Scientist: How does a small helical binder cover a surface where methionines and leucines lie beside asparagines and acidic residues? It has to bury the greasy side chains without stranding the polar ones. The target is an HPt domain-containing protein from Echinicola, and the binder has 70 residues.

Target sequence: MYELINKDVIFQFLGDDPELIRPMLEMVMNNNLTELDELDSLFDEGNYEEVRIKVHKAKSAMGYVGASSTKKMLQEIEKDVPNIYPQNITALKADIEIIKREISDFLGTLS

Starting binder: MSEEEKEEREEKNAVIVKAALDLYKTNFGDPKYGGNPEEKKLLLDLLKILLKRGVTEEDKKEIEEVLKKQ

Predicted structure:
Amino acid sequence: MYELINKDVIFQFLGDDPELIRPMLEMVMNNNLTELDELDSLFDEGNYEEVRIKVHKAKSAMGYVGASSTKKMLQEIEKDVPNIYPQNITALKADIEIIKREISDFLGTLS
Amino acid sequence: MSEEEKEEREEKNAVIVKAALDLYKTNFGDPKYGGNPEEKKLLLDLLKILLKRGVTEEDKKEIEEVLKKQ
Repeated sequence: MYELINKDVIFQFLGDDPELIRPMLEMVMNNNLTELDELDSLFDEGNYEEVRIKVHKAKSAMGYVGASSTKKMLQEIEKDVPNIYPQNITALKADIEIIKREISDFLGTLS
Repeated sequence: MSEEEKEEREEKNAVIVKAALDLYKTNFGDPKYGGNPEEKKLLLDLLKILLKRGVTEEDKKEIEEVLKKQ
């Protein structure tokens, strides 16, 4: 059982065929989660629009892996990046590292 | 394959098509938003696989529109 992602949600939305699930989860991991790792630099540069875009994209992806608490955090950040991002960055970074490990583990259980 | 079996397969695949198209459009549907081209290619290849496995006519039109713009 995973802490943040939800296998039942993944199977519900992405199906039960590893050949179909894998490319979608790899995209989430290599595109969305990688972009979230860049948020601190973008925020420090004052590029709040780029933060909002990457947060918006990741919010959608978190829904497909069933990471509902992380999705909710991203929804709040998206509403007001300058004020909400600093309040949540520590928790978001912790979630990102857990989700990376959980997606990797889930992919490893697929044959 | 019976018509009922074909419809069931297409309906099962429609769930996956919805997810794949939504992920594609959200991440790569606006060129301004950039994104990793390797991951874009993975999703486009997935859409091609879905076409071969059998999809509804509605889904086929939508997938083909995405692929045509490439």

Colleague: The structures here are predicted, and every effect on binding is judged by scoring those models, with nothing measured. Each round alters the parent sequence, meaning the best design so far.

Scientist: What does R53M do? In the binder's second helix, R53 forms salt bridges with target D17 and E19 and rests against L20.

Colleague: It is inferior by the score. M53 keeps the L20 contact but loses the bridges, so this acidic patch probably favors a positive charge.

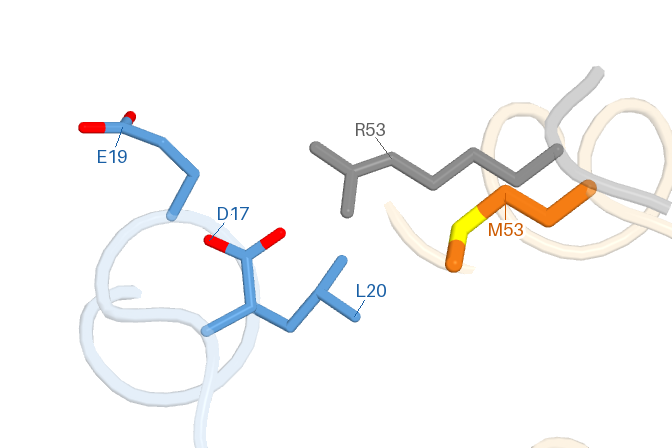
R53M beside target D17, E19 and L20, with the old side chain gray, the new one orange and target residues blue. In every panel, a dashed line is a polar contact in that particular model; the discussion ignores those that don't recur across predictions.

Scientist: And N27D/L43W? N27, in the first helix, hydrogen-bonds to target N31 and N32 and touches M27 and K57. L43, in the second, covers target M24 and M27.

Colleague: That pair is far inferior. D27 retains only K57, while W43 still meets both methionines. The lost hydrogen bonds are a plausible cause, though tryptophan's bulk may contribute.

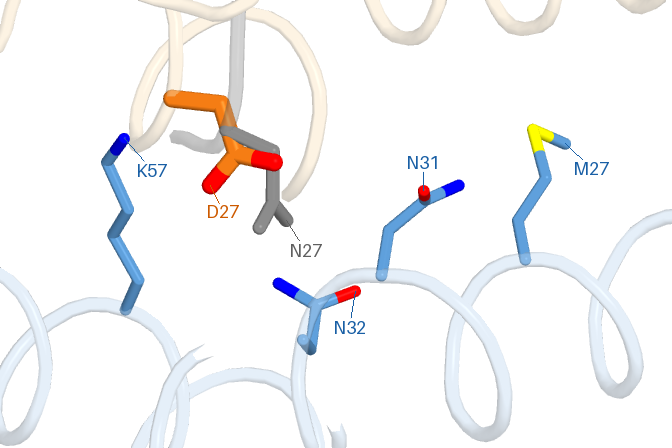
N27D with target M27, N31, N32 and K57.

Scientist: What about N27T/E39N? Besides N27, it changes second-helix E39, which lies against target M27, N30 and N31.

Colleague: By the score, it is far inferior. T27 bonds to target N32 and, through backbone, K57, while N39 bonds to N31 and the N30 backbone. Both leave M27, and the new bonds apparently cannot make up for what is lost.

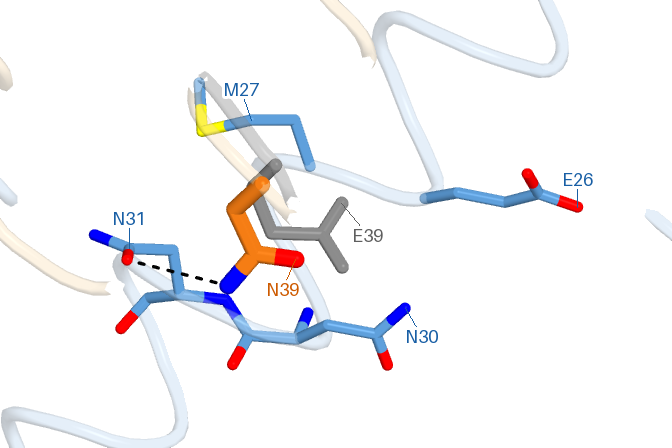
E39N with target E26, M27, N30 and N31.

Scientist: How does L23F/N27S/E39V fare? It alters those two positions plus first-helix L23, which nestles among target M24, M27, A61 and Y64.

Colleague: The result is far inferior. F23 loses A61 and Y64, S27 only grazes N31 and K57, and V39 loses N30. The center of the interface seems to loosen, but the blame cannot be divided.

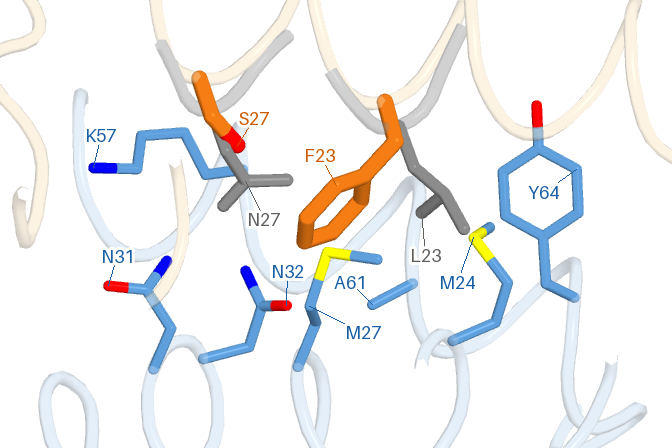
L23F/N27S with target M24, M27, N31, N32, K57, A61 and Y64.

Scientist: In the binder's loop, Y33 touches target I53 and makes a backbone hydrogen bond to K57. What happens with Y33T?

Colleague: It is superior by the score and becomes the parent sequence. T33 keeps both interactions, so the ring looks dispensable, but the contacts do not explain the gain.

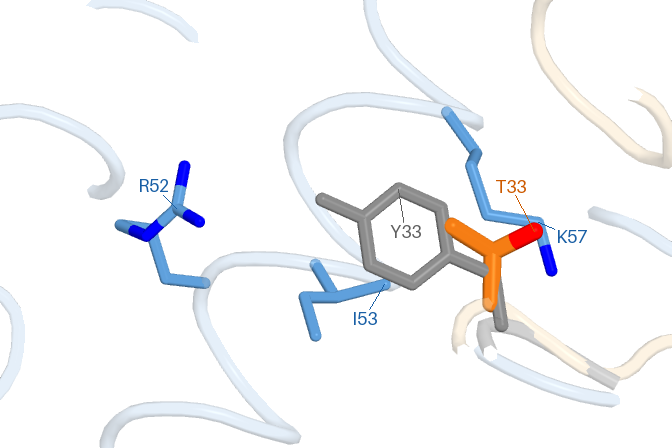
Y33T with target R52, I53 and K57.

Scientist: And V15E/E39K/I49K? First-helix V15 sits on target F13, E39 on M27, N30 and N31, and second-helix I49 just brushes E19 and L20.

Colleague: This round is far inferior. K49 gains a salt bridge to target E19, but E15 scarcely reaches F13 and K39 keeps only M27. Lost packing may outweigh the new charge pair.

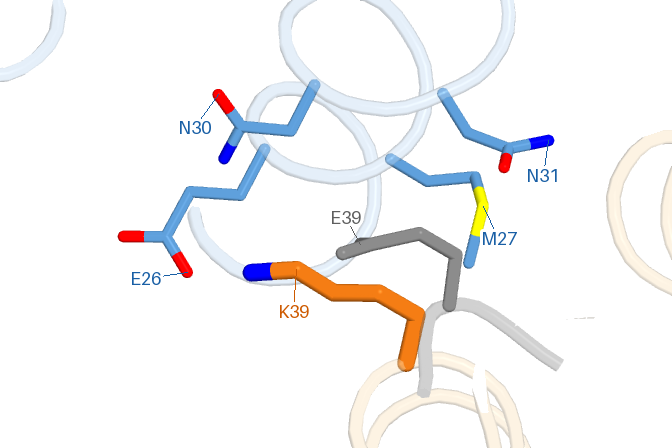
E39K with target E26, M27, N30 and N31.

Scientist: What does N27T do alone, replacing the amide that bonds to target N31 and N32?

Colleague: It is far inferior by itself. T27 keeps M27 and N32 but loses K57 and the N31 bond. The shorter, branched threonine probably cannot span both target asparagines.

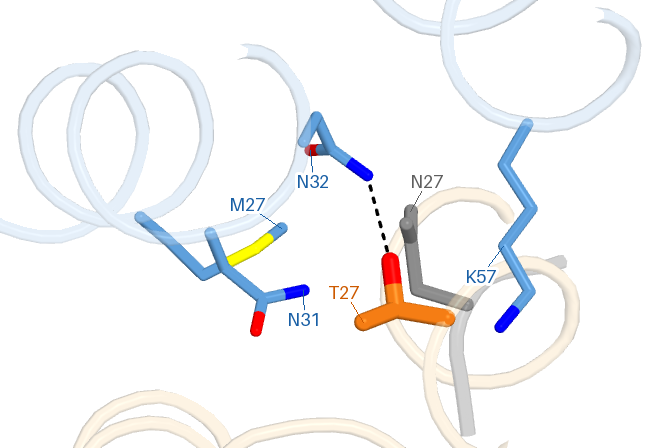
N27T with target M27, N31, N32 and K57.

Scientist: Consider V15T/L23I/T26Y, all in the first helix. V15 touches target F13, L23 the patch around A61, and T26 touches K57.

Colleague: The score rates it far inferior. T15 keeps F13, I23 loses A61, and Y26 trades K57 for S60. Binder F28 and N36 also lose target N31, suggesting that the disturbance spreads.

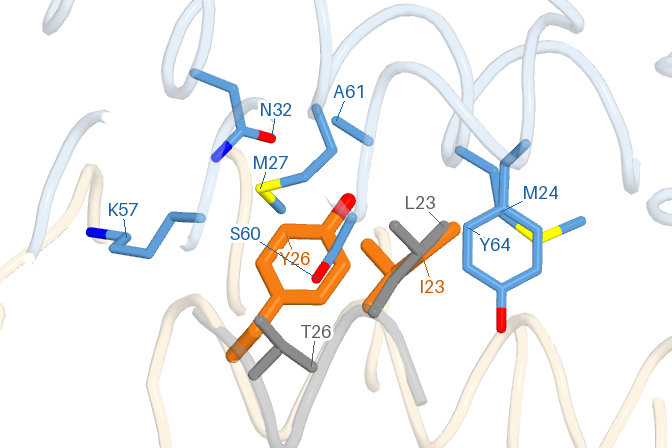
L23I/T26Y with target M24, M27, N32, K57, S60, A61 and Y64.

Scientist: What of L23W/E39H, where both old residues touch target M27?

Colleague: It comes out far inferior. W23 reaches target N32 but loses A61, and binder H39, N27 and F28 all lose M27. The large indole may displace its neighbors, although it is not tested alone.

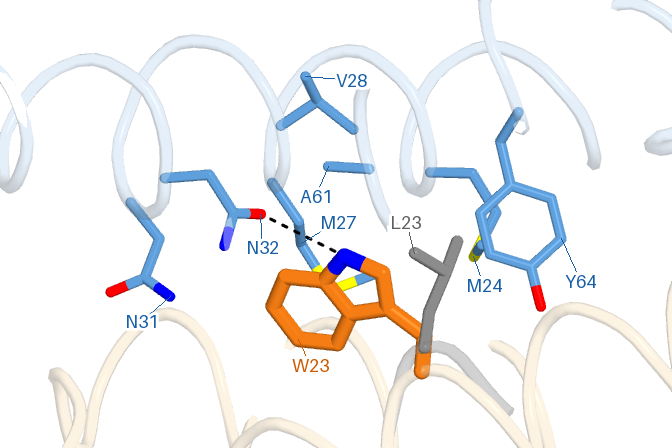
L23W with target M24, M27, V28, N31, N32, A61 and Y64.

Scientist: And I16T/E38A/R53K? First-helix I16 touches target L14, G15 and L20, second-helix E38 has no lasting target contact, and R53 pairs with D17 and E19.

Colleague: This combination is superior, and all three enter the parent sequence. T16 hydrogen-bonds to the target's L14 backbone and contacts L20 and M24. A38 still has no steady partner, and K53 preserves the bridges. Satisfying a backbone polar group may help, but no substitution earns the credit separately.

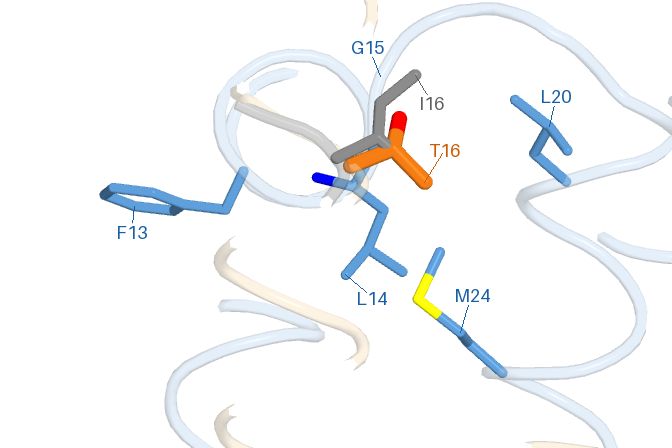
I16T with target F13, L14, G15, L20 and M24.

Scientist: First-helix A19 lies against target L14 and Y64. How does A19L do?

Colleague: It is far inferior by the score. L19 adds target F13 and M24, but binder T16 loses L20 and M24, and binder D22 loses its packing against Y64. Leucine probably crowds a space suited to a methyl group.

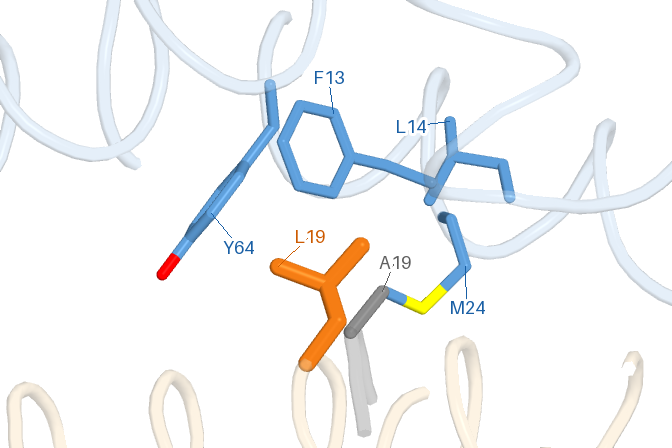
A19L with target F13, L14, M24 and Y64.

Scientist: What about T33L/I49L? T33 touches target I53 and has the backbone bond to K57, while I49 only skims E19 and L20.

Colleague: The pair is superior and is carried forward. L33 keeps the bond and packs against K57 instead of I53, while L49 settles onto E19 and L20. Leucine branches farther from the backbone, which may improve the fit at either site.

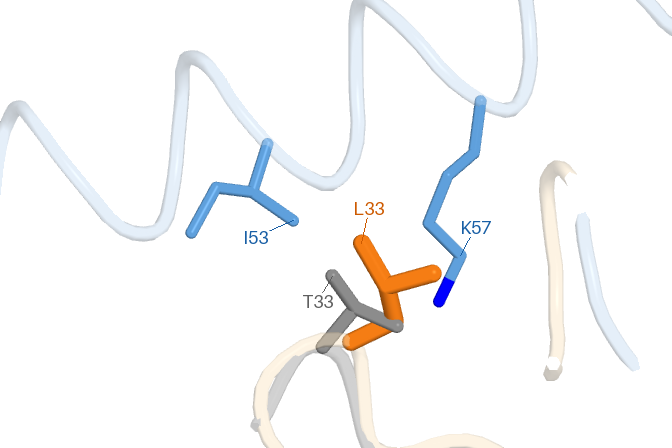
T33L with target I53 and K57.

Scientist: And L43M, where leucine covers target M24 and M27?

Colleague: The score is essentially unchanged, so L43 stays. M43 meets the same methionines, suggesting that either hydrophobic chain serves.

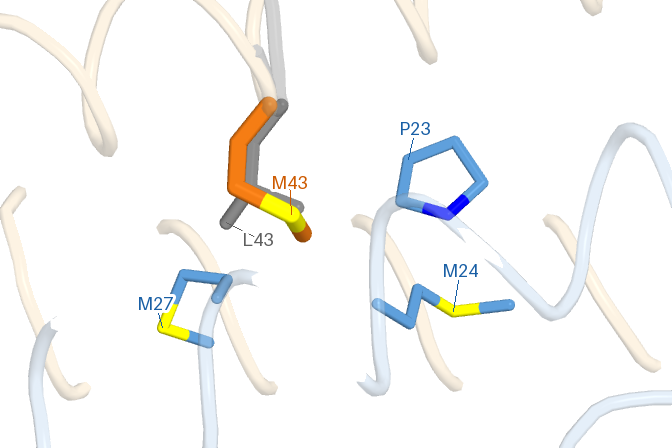
L43M with target P23, M24 and M27.

Scientist: How about E39I/L43M/K53R? E39 touches target M27, N30 and N31, L43 the methionines, and K53 the acidic pair and L20.

Colleague: It is about level with the parent sequence, which is retained. I39 and M43 keep those partners, and R53 keeps the bridges without L20. Position 39 apparently needs no negative charge.

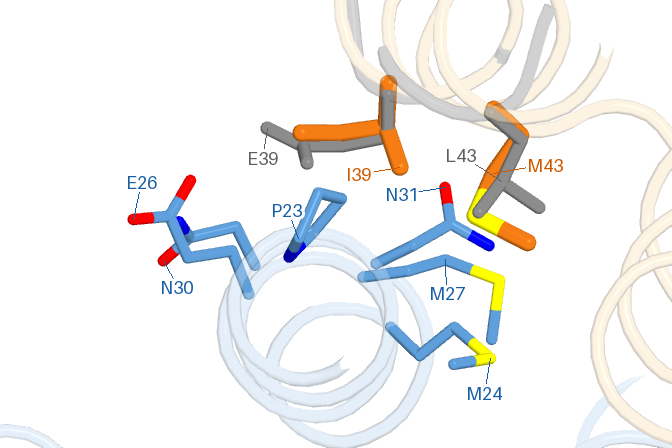
E39I/L43M with target P23, M24, E26, M27, N30 and N31.

Scientist: What follows from A20V/L33Y/E39A? First-helix A20 grazes target M24, L33 leans on K57, and E39 spans M27, N30 and N31.

Colleague: That design is inferior. V20 only brushes target L14, Y33 adds I53, and A39 loses N30. Binder K12 also loses its salt bridge to target D16, and T16 shifts its backbone partner from L14 to F13, so the first helix may sit less well.

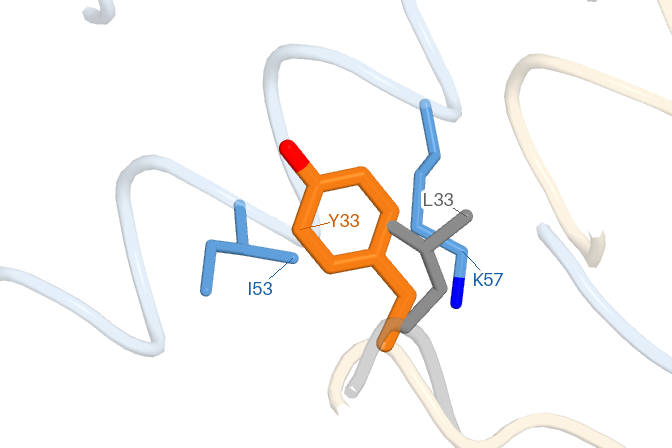
L33Y with target I53 and K57.

Scientist: And E39M alone, against that same stretch of target M27, N30 and N31?

Colleague: It makes no appreciable difference, and E39 remains. M39 keeps those contacts, and binder N36 gains a bond to the target's N30 backbone. Coverage here seems to matter more than the carboxylate.

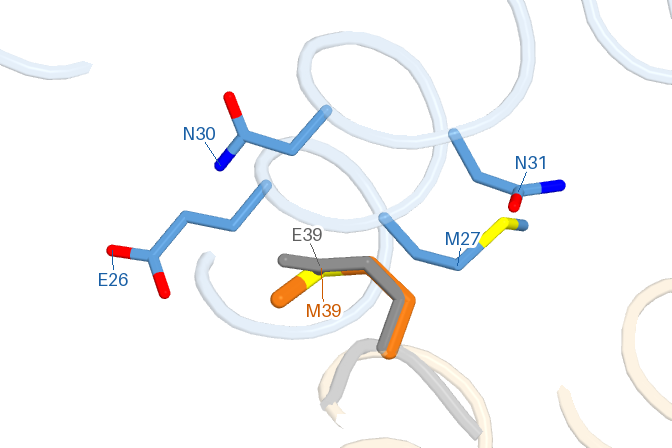
E39M with target E26, M27, N30 and N31.

Scientist: Which design is best overall?

Colleague: The one carrying I16T/Y33L/E38A/I49L/R53K. It is far superior to the start by the score, and its interface is predicted with confidence.

Final binder: MSEEEKEEREEKNAVTVKAALDLYKTNFGDPKLGGNPAEKKLLLDLLKLLLKKGVTEEDKKEIEEVLKKQ

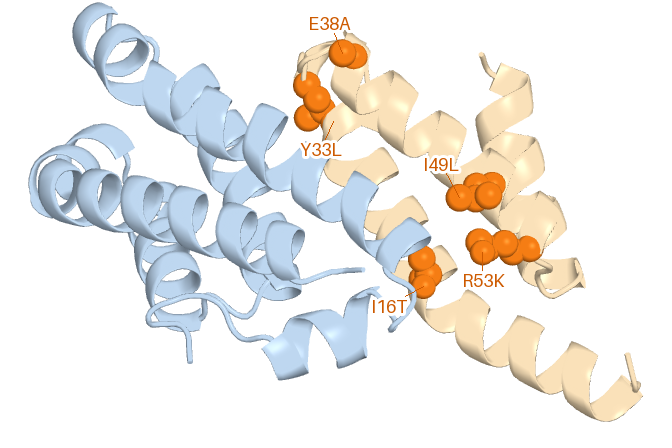
The final complex, with the target pale blue, the binder pale orange and side chains that differ from the start as orange spheres.

Scientist: So what does this target want from a binder?

Colleague: At the center, the predictions favor a small A19 against target L14 and Y64, L23 among the methionines and A61, and N27 bonding to both N31 and N32. Along the second helix, they favor leucines over target L20, P23, M24 and M27, with methionine tolerated at binder position 43, and lysine or arginine at 53 facing target D17 and E19.

Binder position 39 accepts glutamate, isoleucine or methionine, each covering target M27, N30 and N31. Binder T16, L33 and L49 are favored too, though only as parts of combinations. The predictions argue against enlarging A19, replacing N27 or removing the charge at 53, and, less directly, against aromatic or beta-branched residues at 23.